The surface this nanobody covered ran across the strands and adjoining loops of a leucine-rich repeat domain, from a grass (Poaceae) protein annotated as disease resistance R13L4/SHOC-2-like. Histidines and aromatic side chains dotted the site, and a stretch of loop and short helix bordered it.

Target sequence: MVTELYNLRYLDFSHTKVKQIPASFRKLVNLQVLDLRFSYVEELPLEVTMLTNLRHLHVSAVYEFQERSLNCFSATNIPGNICRLKNLQALQTVSANKDLVSQLGNLTLMRSLAIMKVRQSYIAELWSSLTKMPNLSRLFISAYDMDEILDLKMLKPLPNLKLF

Starting nanobody sequence: QVQLQESGGGLVQAGGSLRLSCAASERVERLDAVGWFRQAPGREREFLAQILRVGDLTYYAESVKDRTTISRDNAKNTVYLEMNNLNADDTGIYFCAALSLDLDDVNPFFNYWGQGTQVTVSS

In silico complex, binder last:
Amino acid sequence: MVTELYNLRYLDFSHTKVKQIPASFRKLVNLQVLDLRFSYVEELPLEVTMLTNLRHLHVSAVYEFQERSLNCFSATNIPGNICRLKNLQALQTVSANKDLVSQLGNLTLMRSLAIMKVRQSYIAELWSSLTKMPNLSRLFISAYDMDEILDLKMLKPLPNLKLF
Amino acid sequence: QVQLQESGGGLVQAGGSLRLSCAASERVERLDAVGWFRQAPGREREFLAQILRVGDLTYYAESVKDRTTISRDNAKNTVYLEMNNLNADDTGIYFCAALSLDLDDVNPFFNYWGQGTQVTVSS
């Protein structure tokens, strides 16, 4: 029923036990906000990359919580073709991987980004992508685990994010 | 703005139990997470337990998980921490903390803190 309401612009499933996003979500072509924070969804399906009008994609999962990180939630895995969502202004909280980092620079309208599980091996590429986001004002980055050290000393300052 | 107030601290005998209460200025069932921490003098603040809004999921620090329970009572608008078999190492200030995120917040850490309640374990 929900997926047959093509004029729907805002969908809030936050704090629900939702585990699966149906493939029919591809039909919500006018959707601008999708909120799945604190849900049981661990990985977003490819159909979410078809929602090209999305401005705000808010996700977080509750399955892989680790006490040593002090995070209240886990990051959500997203599919690699994120570049279709060129209107994104907020993307949080997602797990990093090389494929995502290589495409982030295409999301030039980003204002708010939260990304976890970042490795030193691609931190420079991630930072390069962030320099392409002139309106980025809120940023959260965390390392892959407690043993991963992210060296930011040689990286270019971000244009609109003075304290990091 | 969420305001948190702890109660139930005080002097406890070794081997005994404690039950701490956290009252909130907002509905506890609408806070994204509520947690308990403690801090002994001269040491770092230590995570003990948390309860999430979704599904009442609970997580515990490994060091205390076998003797600790966190729970939420929506009717009393209170989150509880119960801990059994206390010893001297449990002495410290116990803090209630909450996470309440706006849509644009990116920080996953607890953003509201109570003032703490002293727990002292005597032998």

All structures and binding changes described here were computed rather than measured, the changes reflecting how a structure prediction model rated each variant's interface. Residues are numbered sequentially along each chain, without an antibody numbering scheme.

In the starting model, the binder's CDR1 and CDR2 met target H15, T16, F38, V62 and F65, while its framework touched target E67. CDR3 reached across the strands at target H58, Q92, A114, R138 and F140 and lay against the loop from L70 to F73. Each trial was made on the template, meaning the best design up to that point, and compared with it.

Trial 1 introduced L57F+P108W, following which the binder was predicted to bind much less tightly. In the template, binder L57 in CDR2 rested on target V62. Binder P108 in CDR3 sat among target N71, F73, M116 and F140, and its backbone hydrogen-bonded to that of C72. The variant could not be placed reliably on the target, so its new contacts were unknown. Tryptophan may have been too large for the proline's niche, but the two mutations were not separated here. Neither was kept.

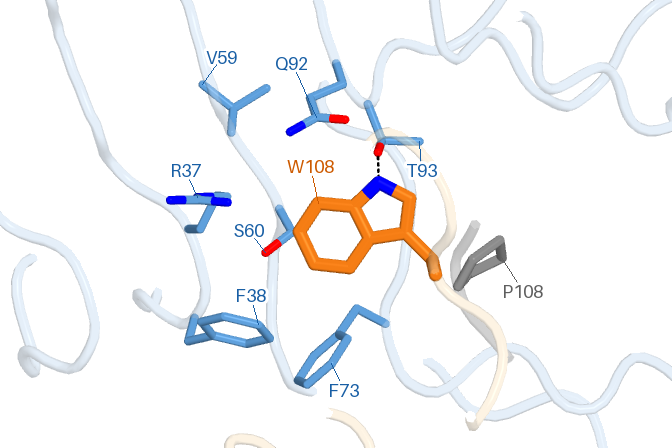
P108W near target R37, F38, F73 and Q92, with the old side chain in gray, the new one in orange and target residues in blue. Only one of the repeated predictions is pictured each time, with dashes for its possible hydrogen bonds; a bond that most other predictions lack is treated as absent in the text.

In trial 2, the predicted effect of D32Y+R53N was far weaker binding. Both binder positions had touched target H15: D32 in CDR1 hydrogen-bonded to it and also lay against F38, while R53 in CDR2 leaned on it. The pair removed an acid and a base from around the same histidine. With no trustworthy model of the complex, the loss could not be assigned to either mutation, and both were dropped.

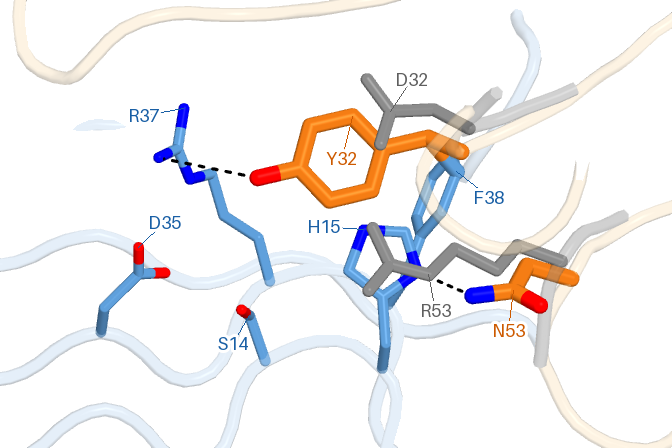
D32Y+R53N with target S14, H15, D35, R37 and F38.

With V54L, in trial 3, the binder was expected to grip the target about as well as before. Binder V54 in CDR2 touched target H15, T16 and V62. The longer leucine kept those contacts and also reached Y40. There seemed to be room for a slightly larger aliphatic group but no clear benefit from it, and the template retained valine.

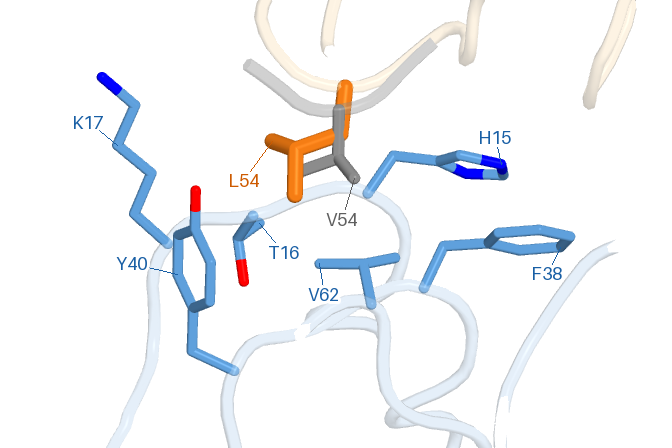
V54L among target H15, T16, Y40 and V62.

The D32E substitution of trial 4 reduced predicted affinity. Glutamate preserved the charge of binder D32 and added only a methylene, yet no dependable binding geometry emerged. A plausible reading is that the hydrogen bond to target H15, made close beside F38, needed aspartate's short reach as well as its carboxylate. Aspartate stayed.

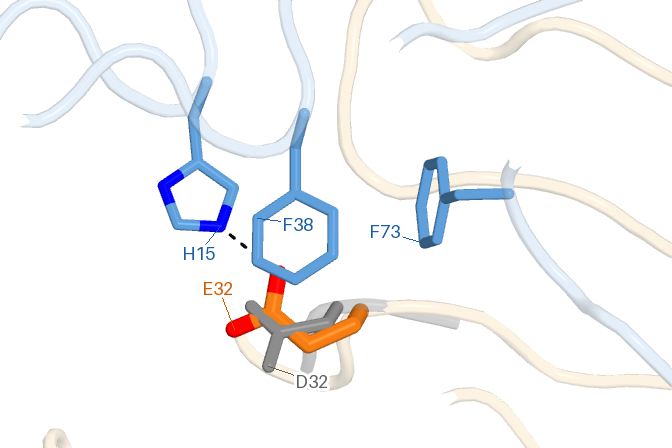
D32E beside target H15, F38 and F73.

Trial 5 compared the P108Y variant with the template, and its computed binding was worse. Its position on the target was uncertain, so the contacts could not show why. Proline is compact and restricts the backbone, which may have held CDR3 in shape for the bond to target C72 while fitting between F73, M116 and F140. Tyrosine is both bulkier and less constraining. It was not carried forward.

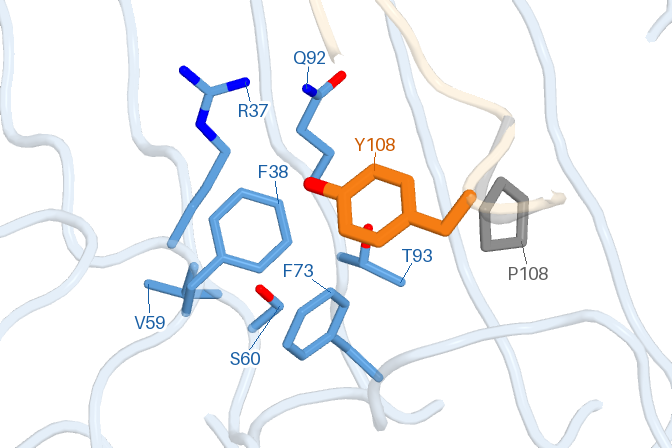
P108Y near target R37, F38, F73 and Q92.

In trial 6, D32K made predicted binding much weaker. Lysine put a long, positively charged side chain where binder D32 had engaged target H15 and F38, and again no reliable complex resulted. The loss was larger than with glutamate, suggesting that both length and charge mattered at this position. The template was unchanged.

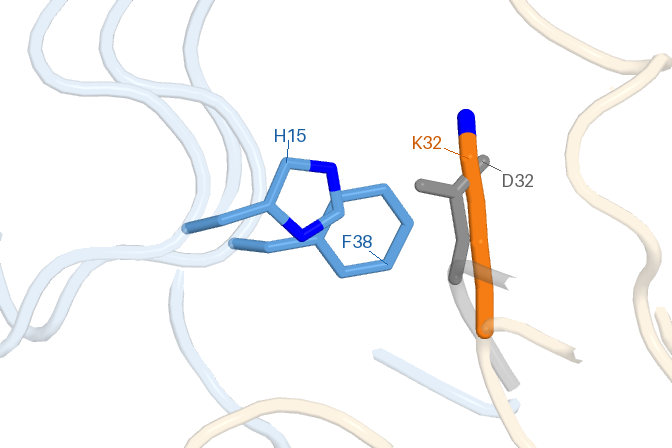
D32K beside target H15 and F38.

Following R53Y+P108I in trial 7, the binder was expected to bind less tightly. The mutations replaced the binder arginine against target H15 and the proline against the loop around target C72, and the variant's contacts could not be established. Isoleucine is hydrophobic and smaller than the aromatics tried at position 108, but it too lacks proline's ring. Either mutation could have contributed, and neither was retained.

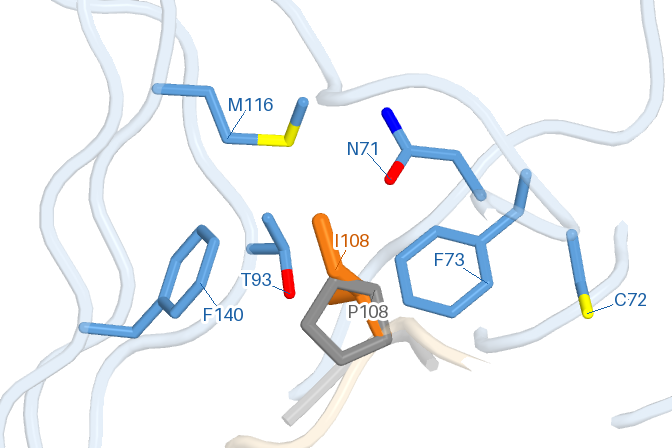
P108I with target N71, C72, F73, M116 and F140.

The predicted effect of L103F, in trial 8, was stronger binding. Binder L103 in CDR3 had touched target H58 and hydrogen-bonded to it through its backbone. Phenylalanine preserved both interactions, extended to target V33 and H56, and added a backbone hydrogen bond to R37. Elsewhere, binder V106 came into contact with target Q92. The broad, flat ring probably covered this patch of valine and histidines on the strands more fully than leucine could. The L103F design became the template.

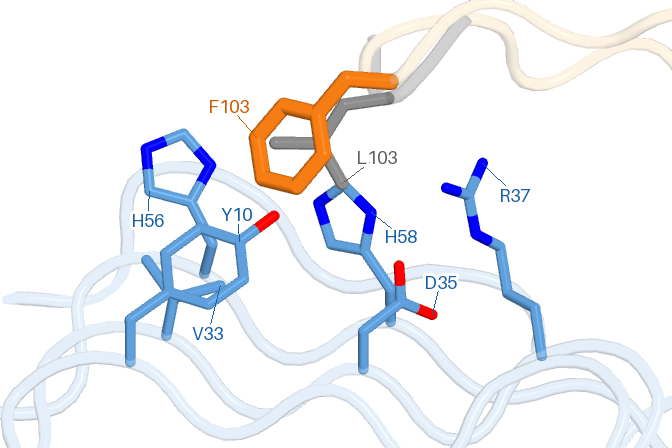
L103F with target Y10, V33, R37, H56 and H58.

With L101Q, in trial 9, the binder was predicted to grip the target better. Binder L101 in CDR3 lay on target F38 in the template, whereas glutamine only grazed R37, F38 and F73. Binder V106 also lost its contact with target Q92. The contacts therefore did not explain the gain, although a polar side chain may have suited a partly exposed position near an arginine. L101Q joined L103F in the template.

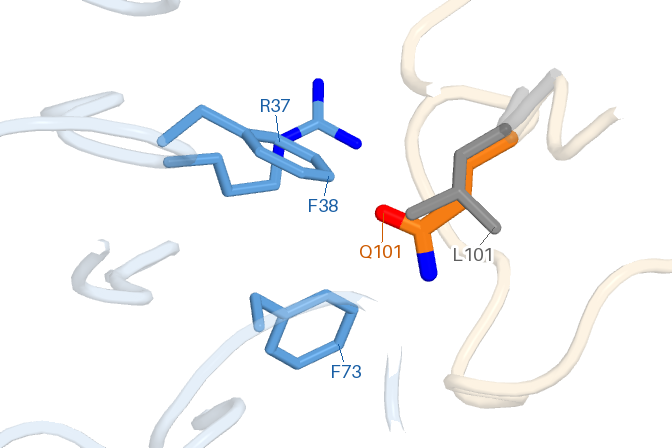
L101Q near target R37, F38 and F73.

Trial 10's R53Y substitution reduced computed affinity. Tyrosine lay against target H15 just as binder R53 had, while in CDR3 binder D104 lost a contact with target R138. Nothing in the local contacts accounted for the decline. Arginine's charge or flexibility may have mattered in a way that simple contact with the histidine did not capture. Arginine was kept.

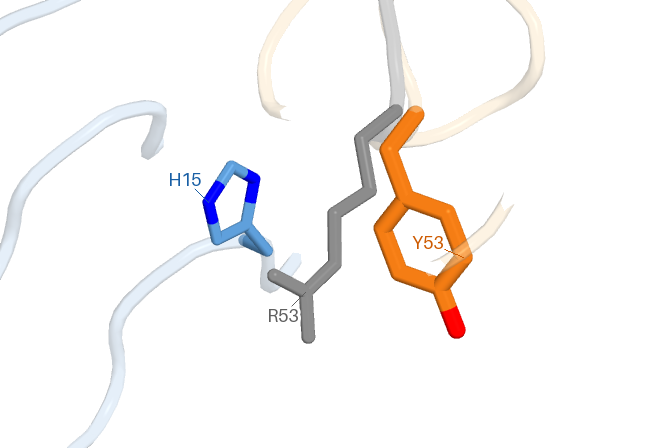
R53Y beside target H15.

In trial 11, the R53L+Y59W variant was set against the template, and its modelled binding was judged worse. Leucine still touched target H15, but binder D32 no longer packed against that histidine. Binder Y59 in CDR2 had hydrogen-bonded to the backbone of target V62 and rested on F65. Tryptophan did neither and lay against E64 instead. Losing the tyrosine hydroxyl was one plausible cost and losing the arginine another, but their shares were unresolved. Both mutations were discarded.

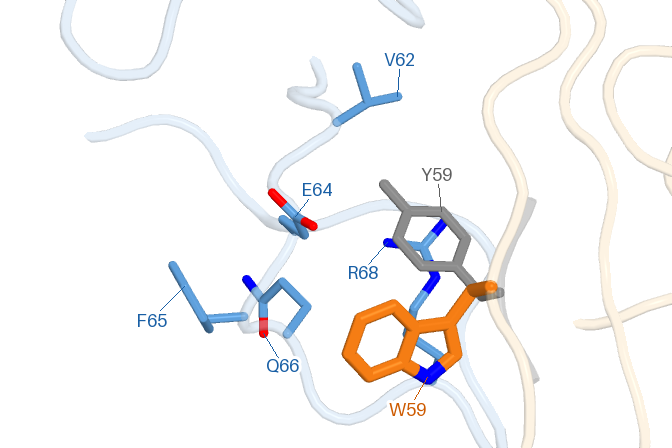
Y59W with target V62, E64, F65, Q66 and R68.

In trial 12, L52P+V54L made predicted binding weaker. Binder L52 in CDR2 had rested on target V62, whereas proline made no lasting contact. Leucine at position 54 kept target H15 and T16 but lost V62. Binder D56 gained a salt bridge to target K17, and binder Y59 gained contact with V62 and a hydrogen bond to the backbone of Y63. Meanwhile, binder A33 left target C72, and binder D102 lost its backbone bond to target R37.

These scattered changes suggested a shift in how the binder sat. Since V54L alone had been predicted to be neutral on an earlier template, proline was the likelier cause, perhaps by distorting CDR2. The pair was not kept.

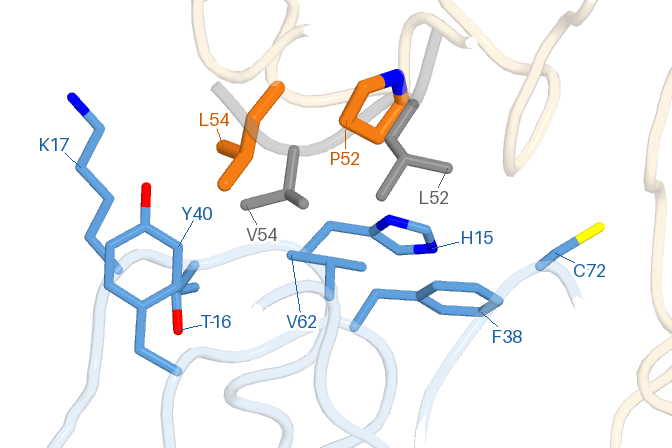
L52P+V54L with target H15, T16, K17, V62 and C72.

Following F109Y in trial 13, the binder was expected to bind about as tightly as the template. Binder F109 in CDR3 lay against target L70 and F140. Tyrosine maintained those contacts and also touched N71, without forming a hydrogen bond. The added hydroxyl was apparently tolerated but had little to do, and phenylalanine remained.

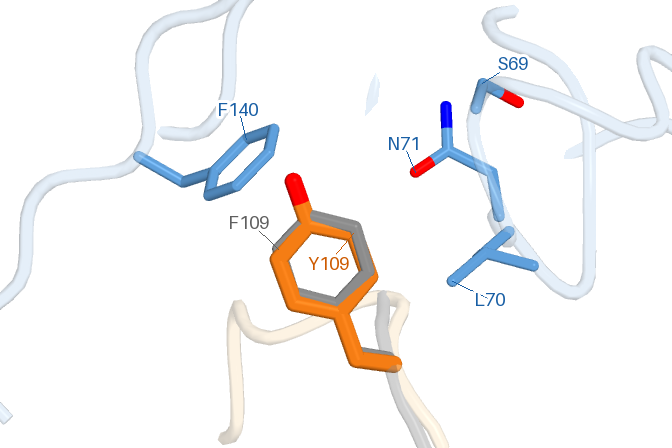
F109Y with target S69, L70, N71 and F140.

For trial 14, the expected effect of Y59R+F109W was stronger binding. Arginine at binder position 59 kept the tyrosine's contact with target F65 and its hydrogen bond to the backbone of V62, and it added bonds to the backbones of E64 and C72. Tryptophan at binder position 109 gave up target L70, stayed on F140, and both touched and hydrogen-bonded to N71.

A guanidinium group can donate to several backbone carbonyls at once, and an indole combines an aromatic face with a hydrogen-bond donor. Both plausibly suited this stretch of the target, though neither mutation was tested alone. They entered the template together.

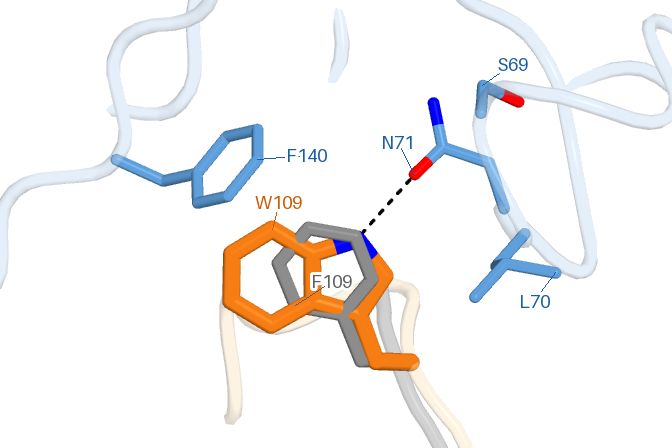
F109W with target S69, L70, N71 and F140.

With V106Y, in trial 15, the binder was predicted to grip the target worse. Binder V106 in CDR3 sat on the strands against target A114, R138 and F140. Tyrosine retained these and reached Q92 and L139, so the decline was not explained by lost contacts. The large ring may have crowded a spot that valine already fitted. Valine stayed.

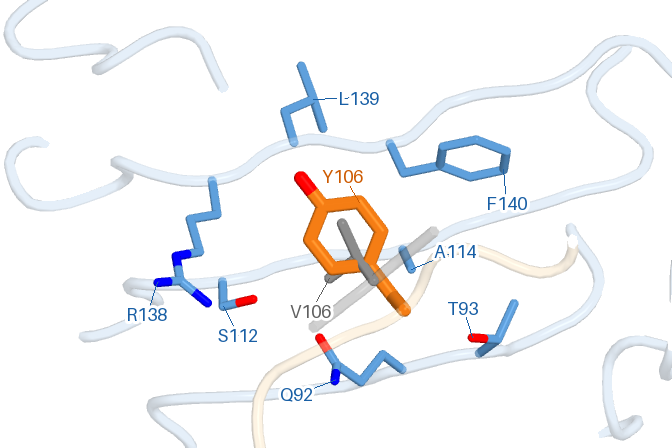
V106Y among target Q92, A114, R138, L139 and F140.

The G55K substitution of trial 16 was neutral for predicted affinity. Binder G55 in CDR2 only brushed target K17. Lysine made fuller contact with it, and binder V106 picked up target L139. Any benefit from the added contact may have been offset by bringing two positive side chains together. The mutation was not adopted.

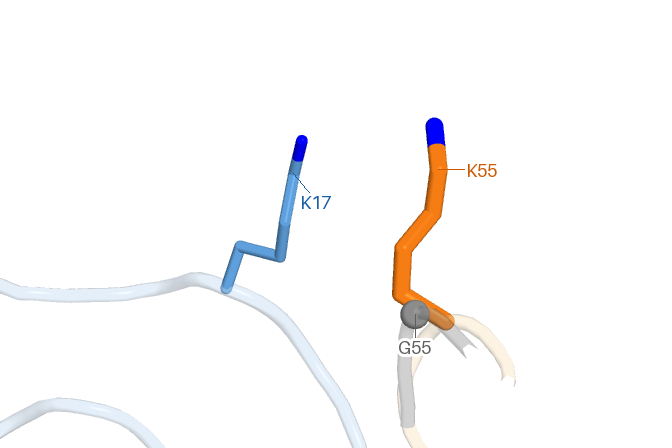
G55K beside target K17.

The best design overall was the one from trial 14, carrying Y59R+L101Q+L103F+F109W. Its predicted binding was far better than that of the starting nanobody, and its interface was modelled with confidence.

Final nanobody sequence: QVQLQESGGGLVQAGGSLRLSCAASERVERLDAVGWFRQAPGREREFLAQILRVGDLTRYAESVKDRTTISRDNAKNTVYLEMNNLNADDTGIYFCAALSQDFDDVNPWFNYWGQGTQVTVSS

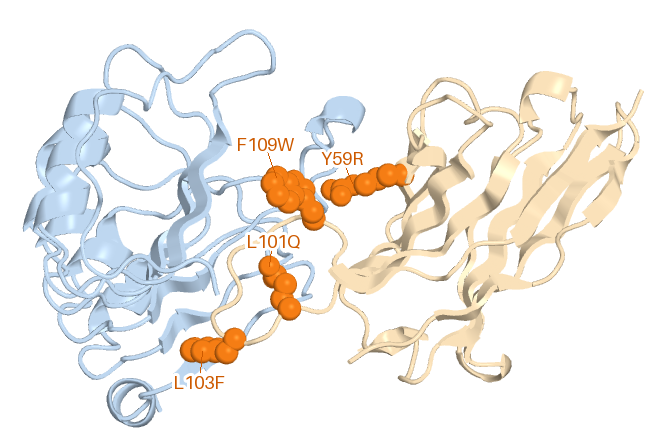
The whole final complex, with the target in pale blue, the binder in pale orange and the side chains that differ from the start as orange spheres.

Against this target, the predictions favored a CDR3 with phenylalanine at position 103 to cover target V33, H56 and H58, a small valine at 106 against A114, R138 and F140, and proline at 108 beside the C72 loop. Glutamine was preferred to leucine at binder position 101, despite making little contact. Binder R59 and W109 were favored as a pair, offering hydrogen-bond donors to the target stretch from V62 to C72 while resting on F65 and F140. Around target H15, the models preferred the short acid D32 and the arginine R53 on the binder, with aliphatic residues at 52, 54 and 57 covering target V62.

The predictions argued against a longer or positive side chain at binder position 32 and against tyrosine at 53, 106 or 108. Every variant that replaced P108 or R53 fared worse, as did the one with proline at 52, although most of these carried a second mutation. Merely touching more of the target, as with V54L, F109Y, V106Y and G55K, brought no predicted gain.